Biochemist: The target is a Eubacteriales protein containing a microcin J25-processing McjB C-terminal domain: MQRLYKFFKKLKAFLKIGFKEKFLFFEAFVLSGIARLAILHLPFKKLKSYMGEYKKDSPMDIDIDEEQYAVIRRVITALNKAVRYTPWESMCLVQALVAQRMLKRRKIYTTLYLGVGKANEDNLLAHAWLRCGKYIVTGAAEAANFKEVARFSNYEFNN

The starting design is a 64-residue minibinder: MKRLTHEEWLALSYEEIRAKLLELGDAIKNAKSEEEADDLVDHLTSWMVMVPEEQQKPPSERKR

Modelled complex:
Amino acid sequence: MQRLYKFFKKLKAFLKIGFKEKFLFFEAFVLSGIARLAILHLPFKKLKSYMGEYKKDSPMDIDIDEEQYAVIRRVITALNKAVRYTPWESMCLVQALVAQRMLKRRKIYTTLYLGVGKANEDNLLAHAWLRCGKYIVTGAAEAANFKEVARFSNYEFNN
Amino acid sequence: MKRLTHEEWLALSYEEIRAKLLELGDAIKNAKSEEEADDLVDHLTSWMVMVPEEQQKPPSERKR
Repeated sequence: MQRLYKFFKKLKAFLKIGFKEKFLFFEAFVLSGIARLAILHLPFKKLKSYMGEYKKDSPMDIDIDEEQYAVIRRVITALNKAVRYTPWESMCLVQALVAQRMLKRRKIYTTLYLGVGKANEDNLLAHAWLRCGKYIVTGAAEAANFKEVARFSNYEFNN
Repeated sequence: MKRLTHEEWLALSYEEIRAKLLELGDAIKNAKSEEEADDLVDHLTSWMVMVPEEQQKPPSERKR
């Protein structure tokens, strides 16, 4: 009985969202599965080609216009909804990778960070977060508690 | 630095895992080649995916 109620509640919520949001939800759902499989089965050197260049950065001081900001919000909202419905765990690394890919497909470039825990304060031992411009778009709540150990950016300086 | 299996990671205490991850982080930052850095980052990302978030917390913070 509770499983049927939860199913109908989720279906009702899905039917209320617009077509663009449904597409973003599906994209995030599929990509989260792909990203998890890639991390589990591919050596990091192959995975790196999708994340960007090691030790590279994306500009901090760019102006993100209203249209780009709206895209970022929609992507992150869809990702947050999608991870609640996947049968696999969509951990911070998976979420950062999916967000990075979805944003790159929309020509929004980012830097992905990996970090290890610094202090003894209700912290995860490792974390991944994603930055666009000056904003941390995934993993923001935990990021300050971690010591960065690697960064990857898909920003290409192609004049 | 020696790669640990999933079972080996789960046998470590929280403090032992934290020490290992700090050592791994330092090794990544000090890597002398891209290949060395790739192998070390692969080790970190494998751990992050294999261990559920609840088990990444101190024992005192875990729910029963």

How does it sit?

Structural biologist: Its second and third helices face the target. On helix 2, Tyr14, Ile17, Arg18 and Leu21 surround target Leu125, while Ile28 and Lys29 meet target Val149. Helix 3 lays Val41 and Asp42 against target Phe44, and Leu44, Trp47 and Met48 across target Leu114 and the Leu125–Ala128 stretch. Binder Glu34 and Asp38 form salt bridges with target Lys48. All structures and binding outcomes here are computed, not measured.

Biochemist: With that as the baseline, how do Y14N and Q56I change affinity?

Structural biologist: They probably lower it. Binder Tyr14 rests on target Leu125, whereas binder Gln56 only grazes that region. The variant has no reliable pose, so neither change can be singled out.

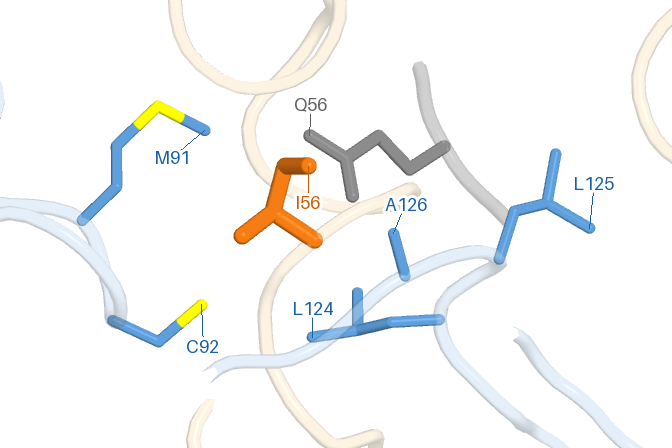
Q56I overlaid on the baseline pose near target Met91 and Leu124, with the old side chain gray, the new one orange and target residues blue. Here and below, any dashes link polar atoms that lie close in one sampled model; the text counts only contacts that most of the models share.

Biochemist: Would Y14S with L21N be a gain or a loss?

Structural biologist: A large predicted loss. Both original side chains cover target Leu125. The new placement is uncertain, but two small polar residues would plausibly shelter that leucine poorly.

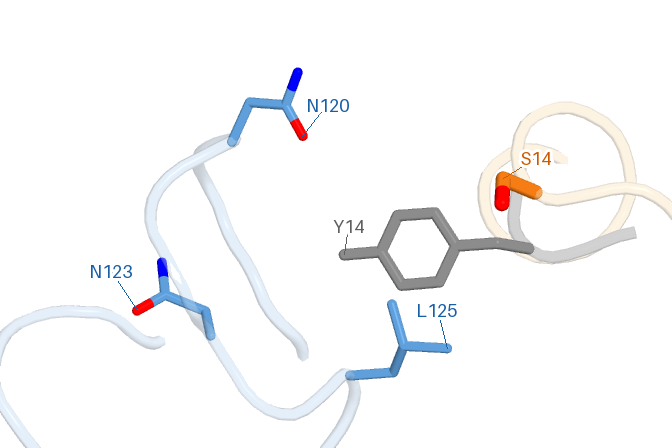
Y14S overlaid on the baseline pose near target Asn120, Asn123 and Leu125.

Biochemist: Does Y14I with G25I bind more poorly than the baseline?

Structural biologist: Yes, far more poorly in the prediction, with no dependable pose. Binder Gly25 lies just within reach of target Val149, so isoleucine might crowd it, although the Tyr14 ring is lost too.

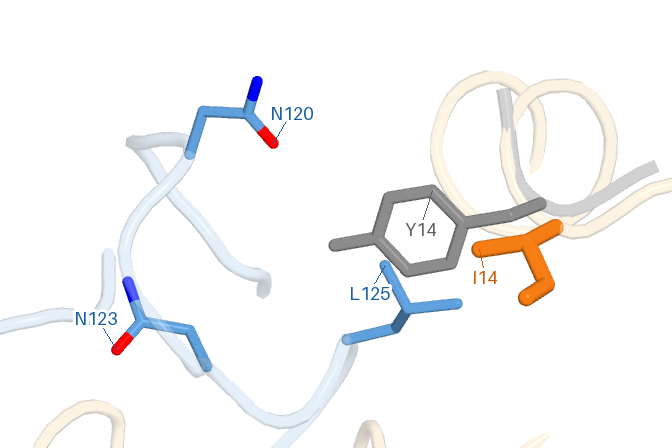
Y14I overlaid on the baseline pose beside target Asn123 and Leu125.

Biochemist: Which direction does binding move with P52A and E61Q?

Structural biologist: Downward, as modelled. Binder Pro52 skims target Glu89, and binder Glu61 sits near the like charge of target Asp122. Removing that repulsion sounds helpful, but the variant's placement is unresolved and the contacts don't explain the drop.

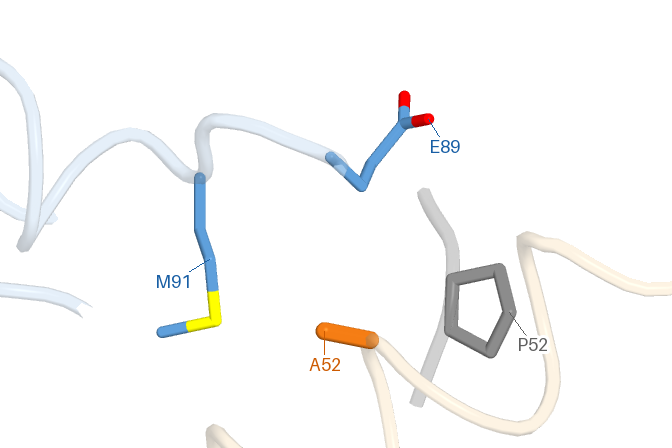
P52A beside target Glu89 and Met91.

Biochemist: How is binding affected by Y14L and D42F?

Structural biologist: Negatively, by prediction. Binder Asp42 hydrogen-bonds to the backbone of target Phe44, which a phenylalanine side chain cannot do. That may contribute, but Tyr14 changes too, and no clear pose emerges.

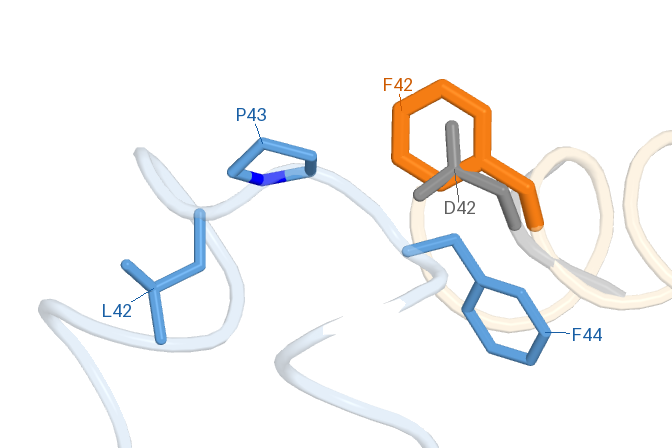
D42F beside target Leu42, Pro43 and Phe44.

Biochemist: Do P52G and E53R leave binding unchanged?

Structural biologist: No, predicted binding falls. Binder Pro52 and Glu53 only brush target Glu89 and Leu124, respectively. Glycine might loosen helix 3, or the reversed charge might be unwelcome; without a trustworthy pose, both are guesses.

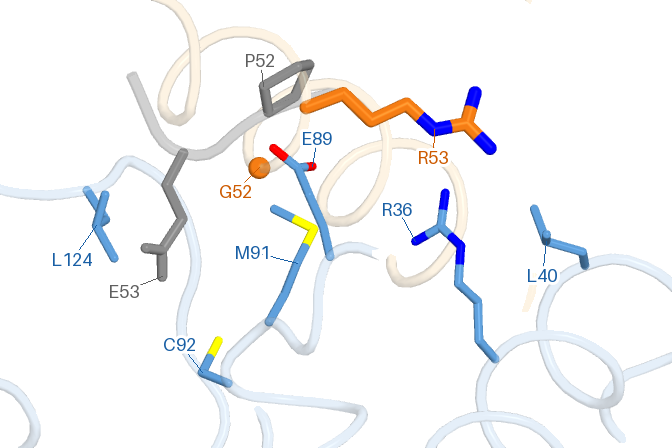
P52G and E53R overlaid on the baseline pose near target Arg36, Glu89 and Leu124.

Biochemist: What do D26R and K57D do to affinity?

Structural biologist: They probably lower it sharply. Arginine cannot keep binder Asp26's salt bridge to target Lys147 and may repel it instead. Binder Lys57 hardly reaches target Leu124, and the new contacts are uncertain.

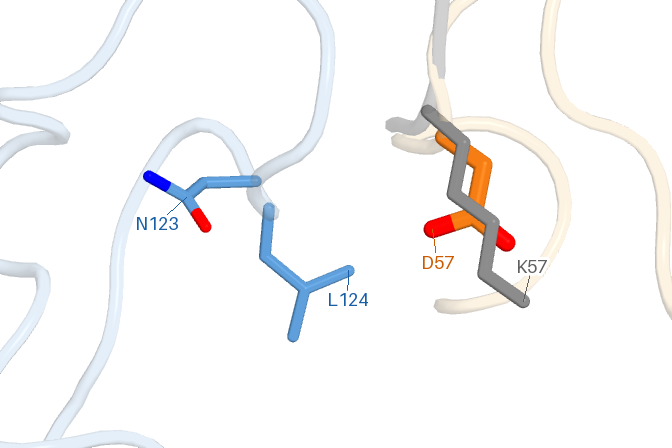
K57D beside target Asn123 and Leu124.

Biochemist: Is I28F with K29H a gain or a loss?

Structural biologist: A large computed loss. Both original residues lie against target Val149. Rigid rings may fit there less well than aliphatic chains, though the variant cannot be placed reliably.

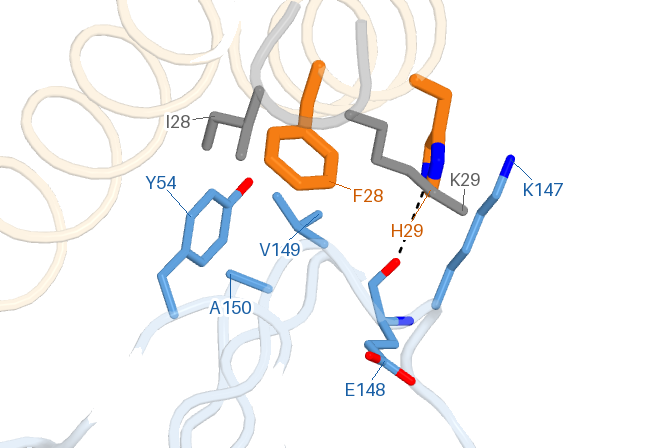
I28F and K29H near target Tyr54, Glu148 and Val149.

Biochemist: Is M48R with E61D weaker than the baseline?

Structural biologist: Yes, it is predicted to be much weaker, with no settled pose. Binder Met48 nestles against target Ala126, His127 and Ala128, where burying a charge is probably costly. E61D keeps the acidic character of the binder's loop.

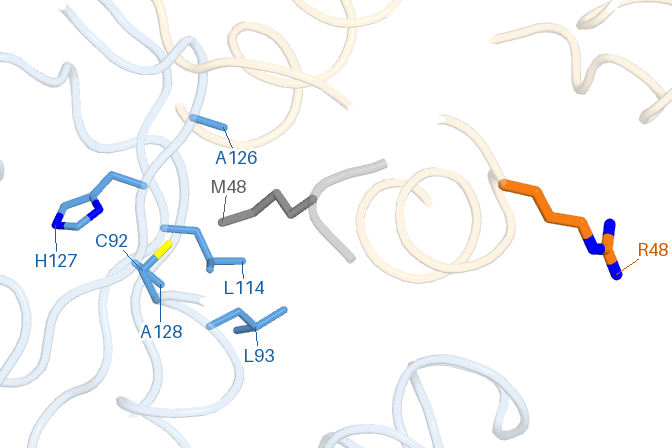
M48R overlaid on the baseline pose near target Ala126, His127 and Ala128.

Biochemist: Which way does binding go with D42E and L44S?

Structural biologist: Steeply downward in the prediction, and the pose is unclear. Serine likely gives up binder Leu44's hydrophobic contact with target Leu114, while the longer glutamate may miss the hydrogen bond to target Phe44's backbone.

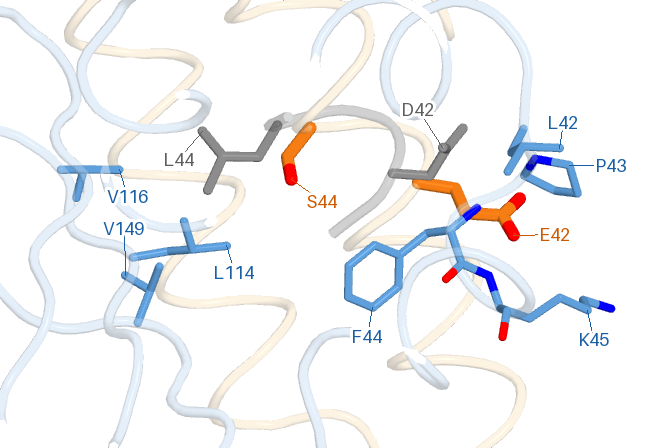
D42E and L44S overlaid on the baseline pose near target Phe44 and Leu114.

Biochemist: How do Y14Q and A37V affect binding?

Structural biologist: Hardly at all, as modelled, so the starting design remains the baseline. Binder Val37 meets target Tyr54 as alanine does. Binder Gln14 loses the tyrosine's hold on target Leu125, while binder Lys29 gains a hydrogen bond to target Glu148's backbone. Tyr14 thus appears replaceable in some settings.

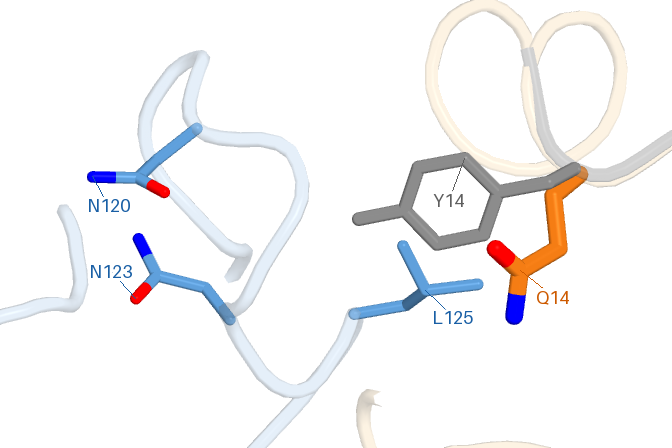
Y14Q near target Asn120, Asn123 and Leu125.

Biochemist: Does binding stay the same with V41L and W47F?

Structural biologist: No, predicted binding rises, and this becomes the baseline. Binder Leu41 keeps valine's contact with target Phe44 and also reaches target Tyr54 and Ala150, suggesting a better-filled hydrophobic pocket. Binder Phe47 retains target Ala126 but releases Leu125. Binder Thr45 now meets target Phe44, and binder Met48 meets target Leu114. Either change could be responsible.

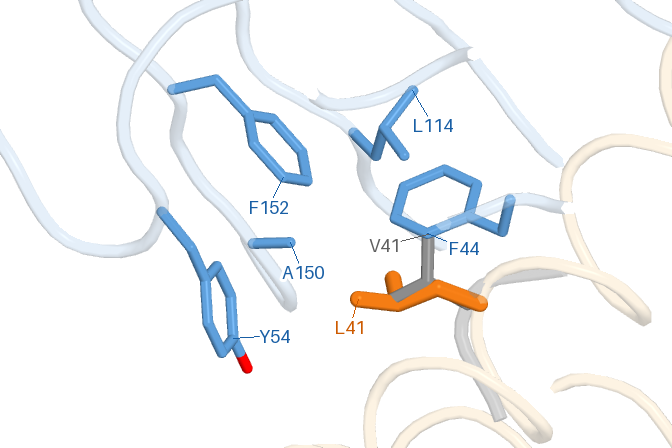
V41L among target Phe44, Tyr54 and Ala150.

Biochemist: How do I17V and E53M change affinity?

Structural biologist: They probably leave it about the same, and neither is kept. Binder Val17 still touches target Leu125. In this baseline, binder Glu53 hydrogen-bonds with target Glu89 and Cys92; methionine loses those bonds but stays against target Met91 and Leu124, which may suffice.

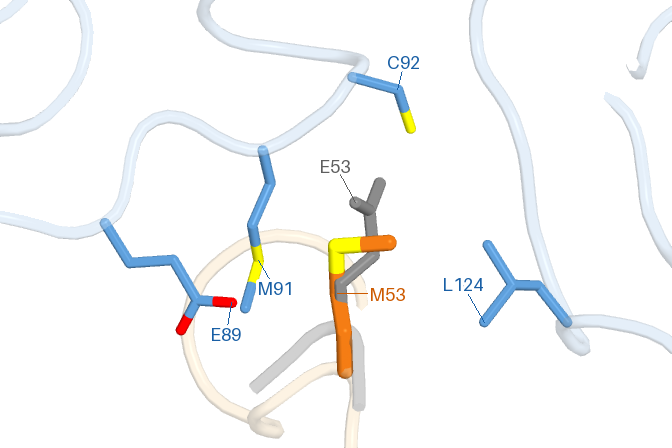
E53M near target Glu89, Met91, Cys92 and Leu124.

Biochemist: Would D26Y with P58Y be a gain or a loss?

Structural biologist: Neither, by prediction, so the baseline stands. Binder Asp26's salt bridge to target Lys147 goes, as does binder Pro58's contact with target Asp122, and neither tyrosine finds a lasting partner. New contacts from binder Gln56 to target Leu124 and Leu125 may compensate.

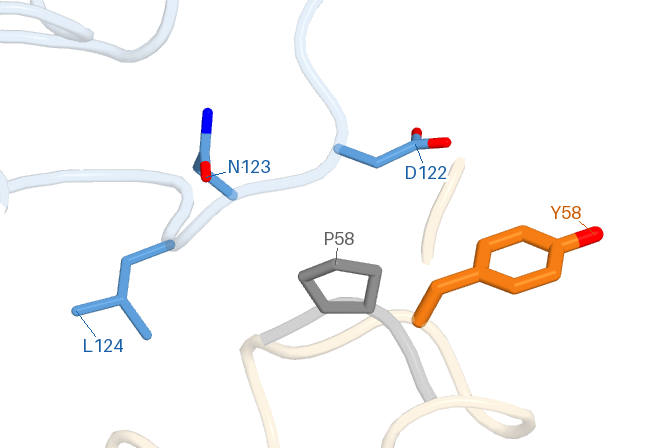
P58Y near target Asp122, Asn123 and Leu124.

Biochemist: Would you expect I17S with V51Q to bind more poorly?

Structural biologist: No, it is predicted to bind more strongly, and both changes carry forward. The direct contacts don't explain why: binder Ser17 only grazes target Leu125, where isoleucine rests, and Gln51, like valine, has no steady partner. Elsewhere, binder Leu21 gains target Val116 and binder Phe47 gains target Leu125, so the neighbors may settle more favorably.

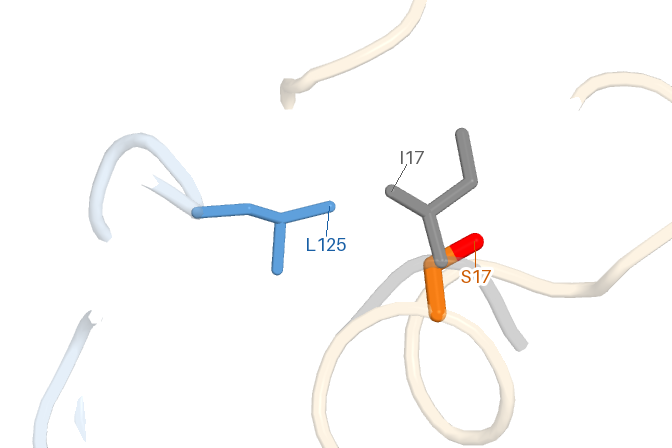
I17S beside target Leu125.

Biochemist: Which direction does binding move with Y14A and M48V?

Structural biologist: Far downward, as computed, and the binder shifts. Its Met48 spans target Met91, Leu114 and Ala126 through Ala128, whereas valine reaches only Met91. Binder Ala14 loses the tyrosine's contact with target Leu125 and its hydrogen bonds to the backbone of target Glu121 and Asn123. Shortening both side chains probably removes too much support.

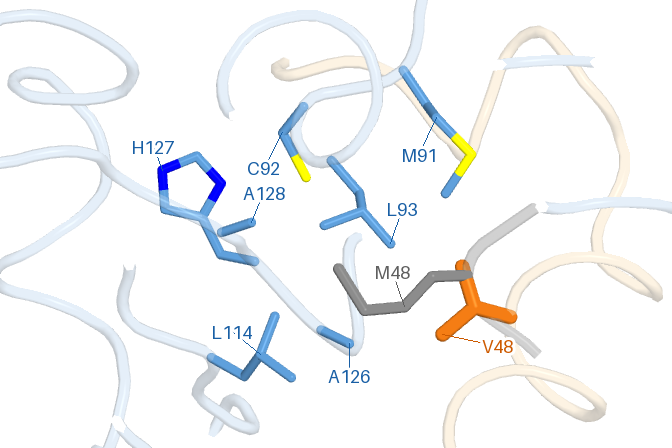
M48V among target Met91, Leu114, Ala126 and Ala128.

Biochemist: How is binding affected by D26I and P52S?

Structural biologist: Positively, in the prediction, making this the baseline. Where proline only skims target Glu89, binder Ser52 hydrogen-bonds to it and leans on target Met91. Binder Gln51 now touches target Leu124 and bonds to the backbone of target Leu125 and Ala126. These gains plausibly outweigh the lost salt bridge at binder position 26, where isoleucine makes no stable contact.

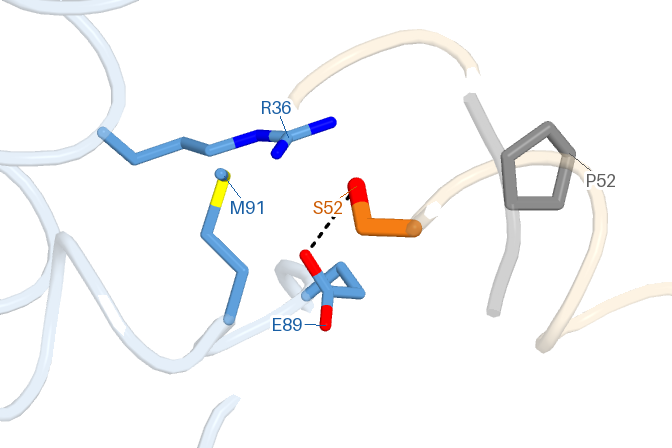
P52S near target Arg36, Glu89 and Met91.

Biochemist: Do E34K and L41Y leave binding unchanged?

Structural biologist: No, predicted binding drops greatly. Binder Lys34 forfeits the salt bridge to target Lys48. Binder Tyr41 adds contacts with target Ala150 and Phe152 and a hydrogen bond to target Tyr54, yet binder Lys29 and Ala37 lose contacts. The larger ring may wedge the surfaces apart, or the charge reversal may be to blame.

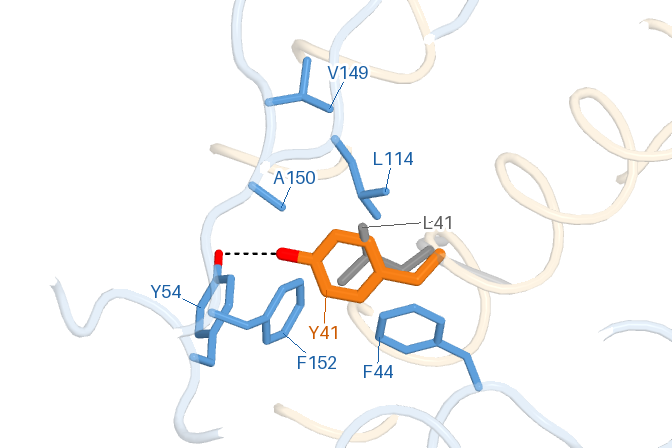
L41Y among target Phe44, Tyr54, Ala150 and Phe152.

Biochemist: How do Y14N and F47W change affinity?

Structural biologist: Probably very little, so neither is kept. Binder position 14 trades target Asn120, Asn123 and Leu125 for Leu124. Binder Trp47 bonds to target Leu124's backbone instead of resting on target Leu125 and Ala126. A new salt bridge from binder Arg18 to target Asp122 may help balance the exchange.

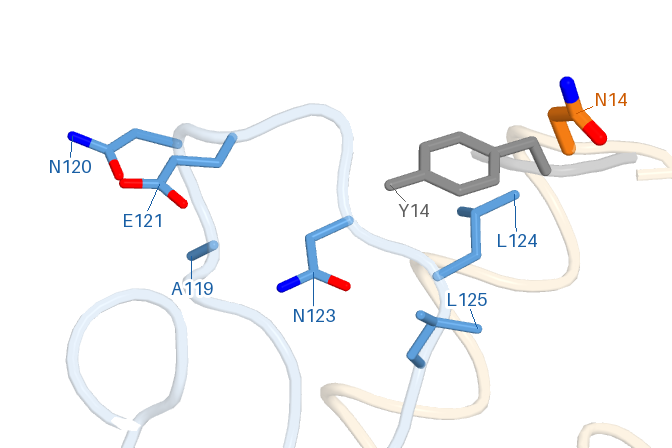
Y14N near target Asn120, Asn123, Leu124 and Leu125.

Biochemist: Which design comes out best overall?

Structural biologist: The one carrying I17S, D26I, V41L, W47F, V51Q and P52S, predicted to bind far better than the start, with a confidently modelled interface: MKRLTHEEWLALSYEESRAKLLELGIAIKNAKSEEEADDLLDHLTSFMVMQSEEQQKPPSERKR

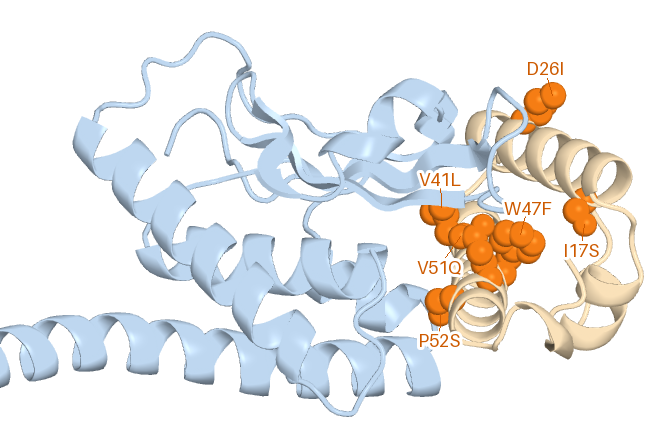
The final complex, with the target pale blue, the binder pale orange and side chains that differ from the start as orange spheres.

Biochemist: So what does this target want from a binder?

Structural biologist: The predictions favor a well-fitted hydrophobic face on helix 3: binder Leu41 against target Phe44 and Tyr54, binder Leu44 on target Leu114, binder Phe47 on target Leu125 and Ala126, and the long, uncharged binder Met48 along target Ala126 through Ala128. On helix 2, they favor Leu21 against target Val116 and Leu125, with Ile28 and Lys29 over target Val149.

Polar partners flank that core. Binder Glu34 and Asp38 pair with target Lys48, binder Asp42 and Gln51 bond to the target's backbone, and binder Ser52 bonds to target Glu89. Binder positions 14, 17 and 26 tolerate some substitutions.

Because the changes come in pairs, individual preferences remain inferences. Still, the predictions argue against small polar residues at binder positions 21 and 44, rings at 28 and 29, a charged or short side chain at 48, replacing Asp42, and combining lysine at 34 with tyrosine at 41.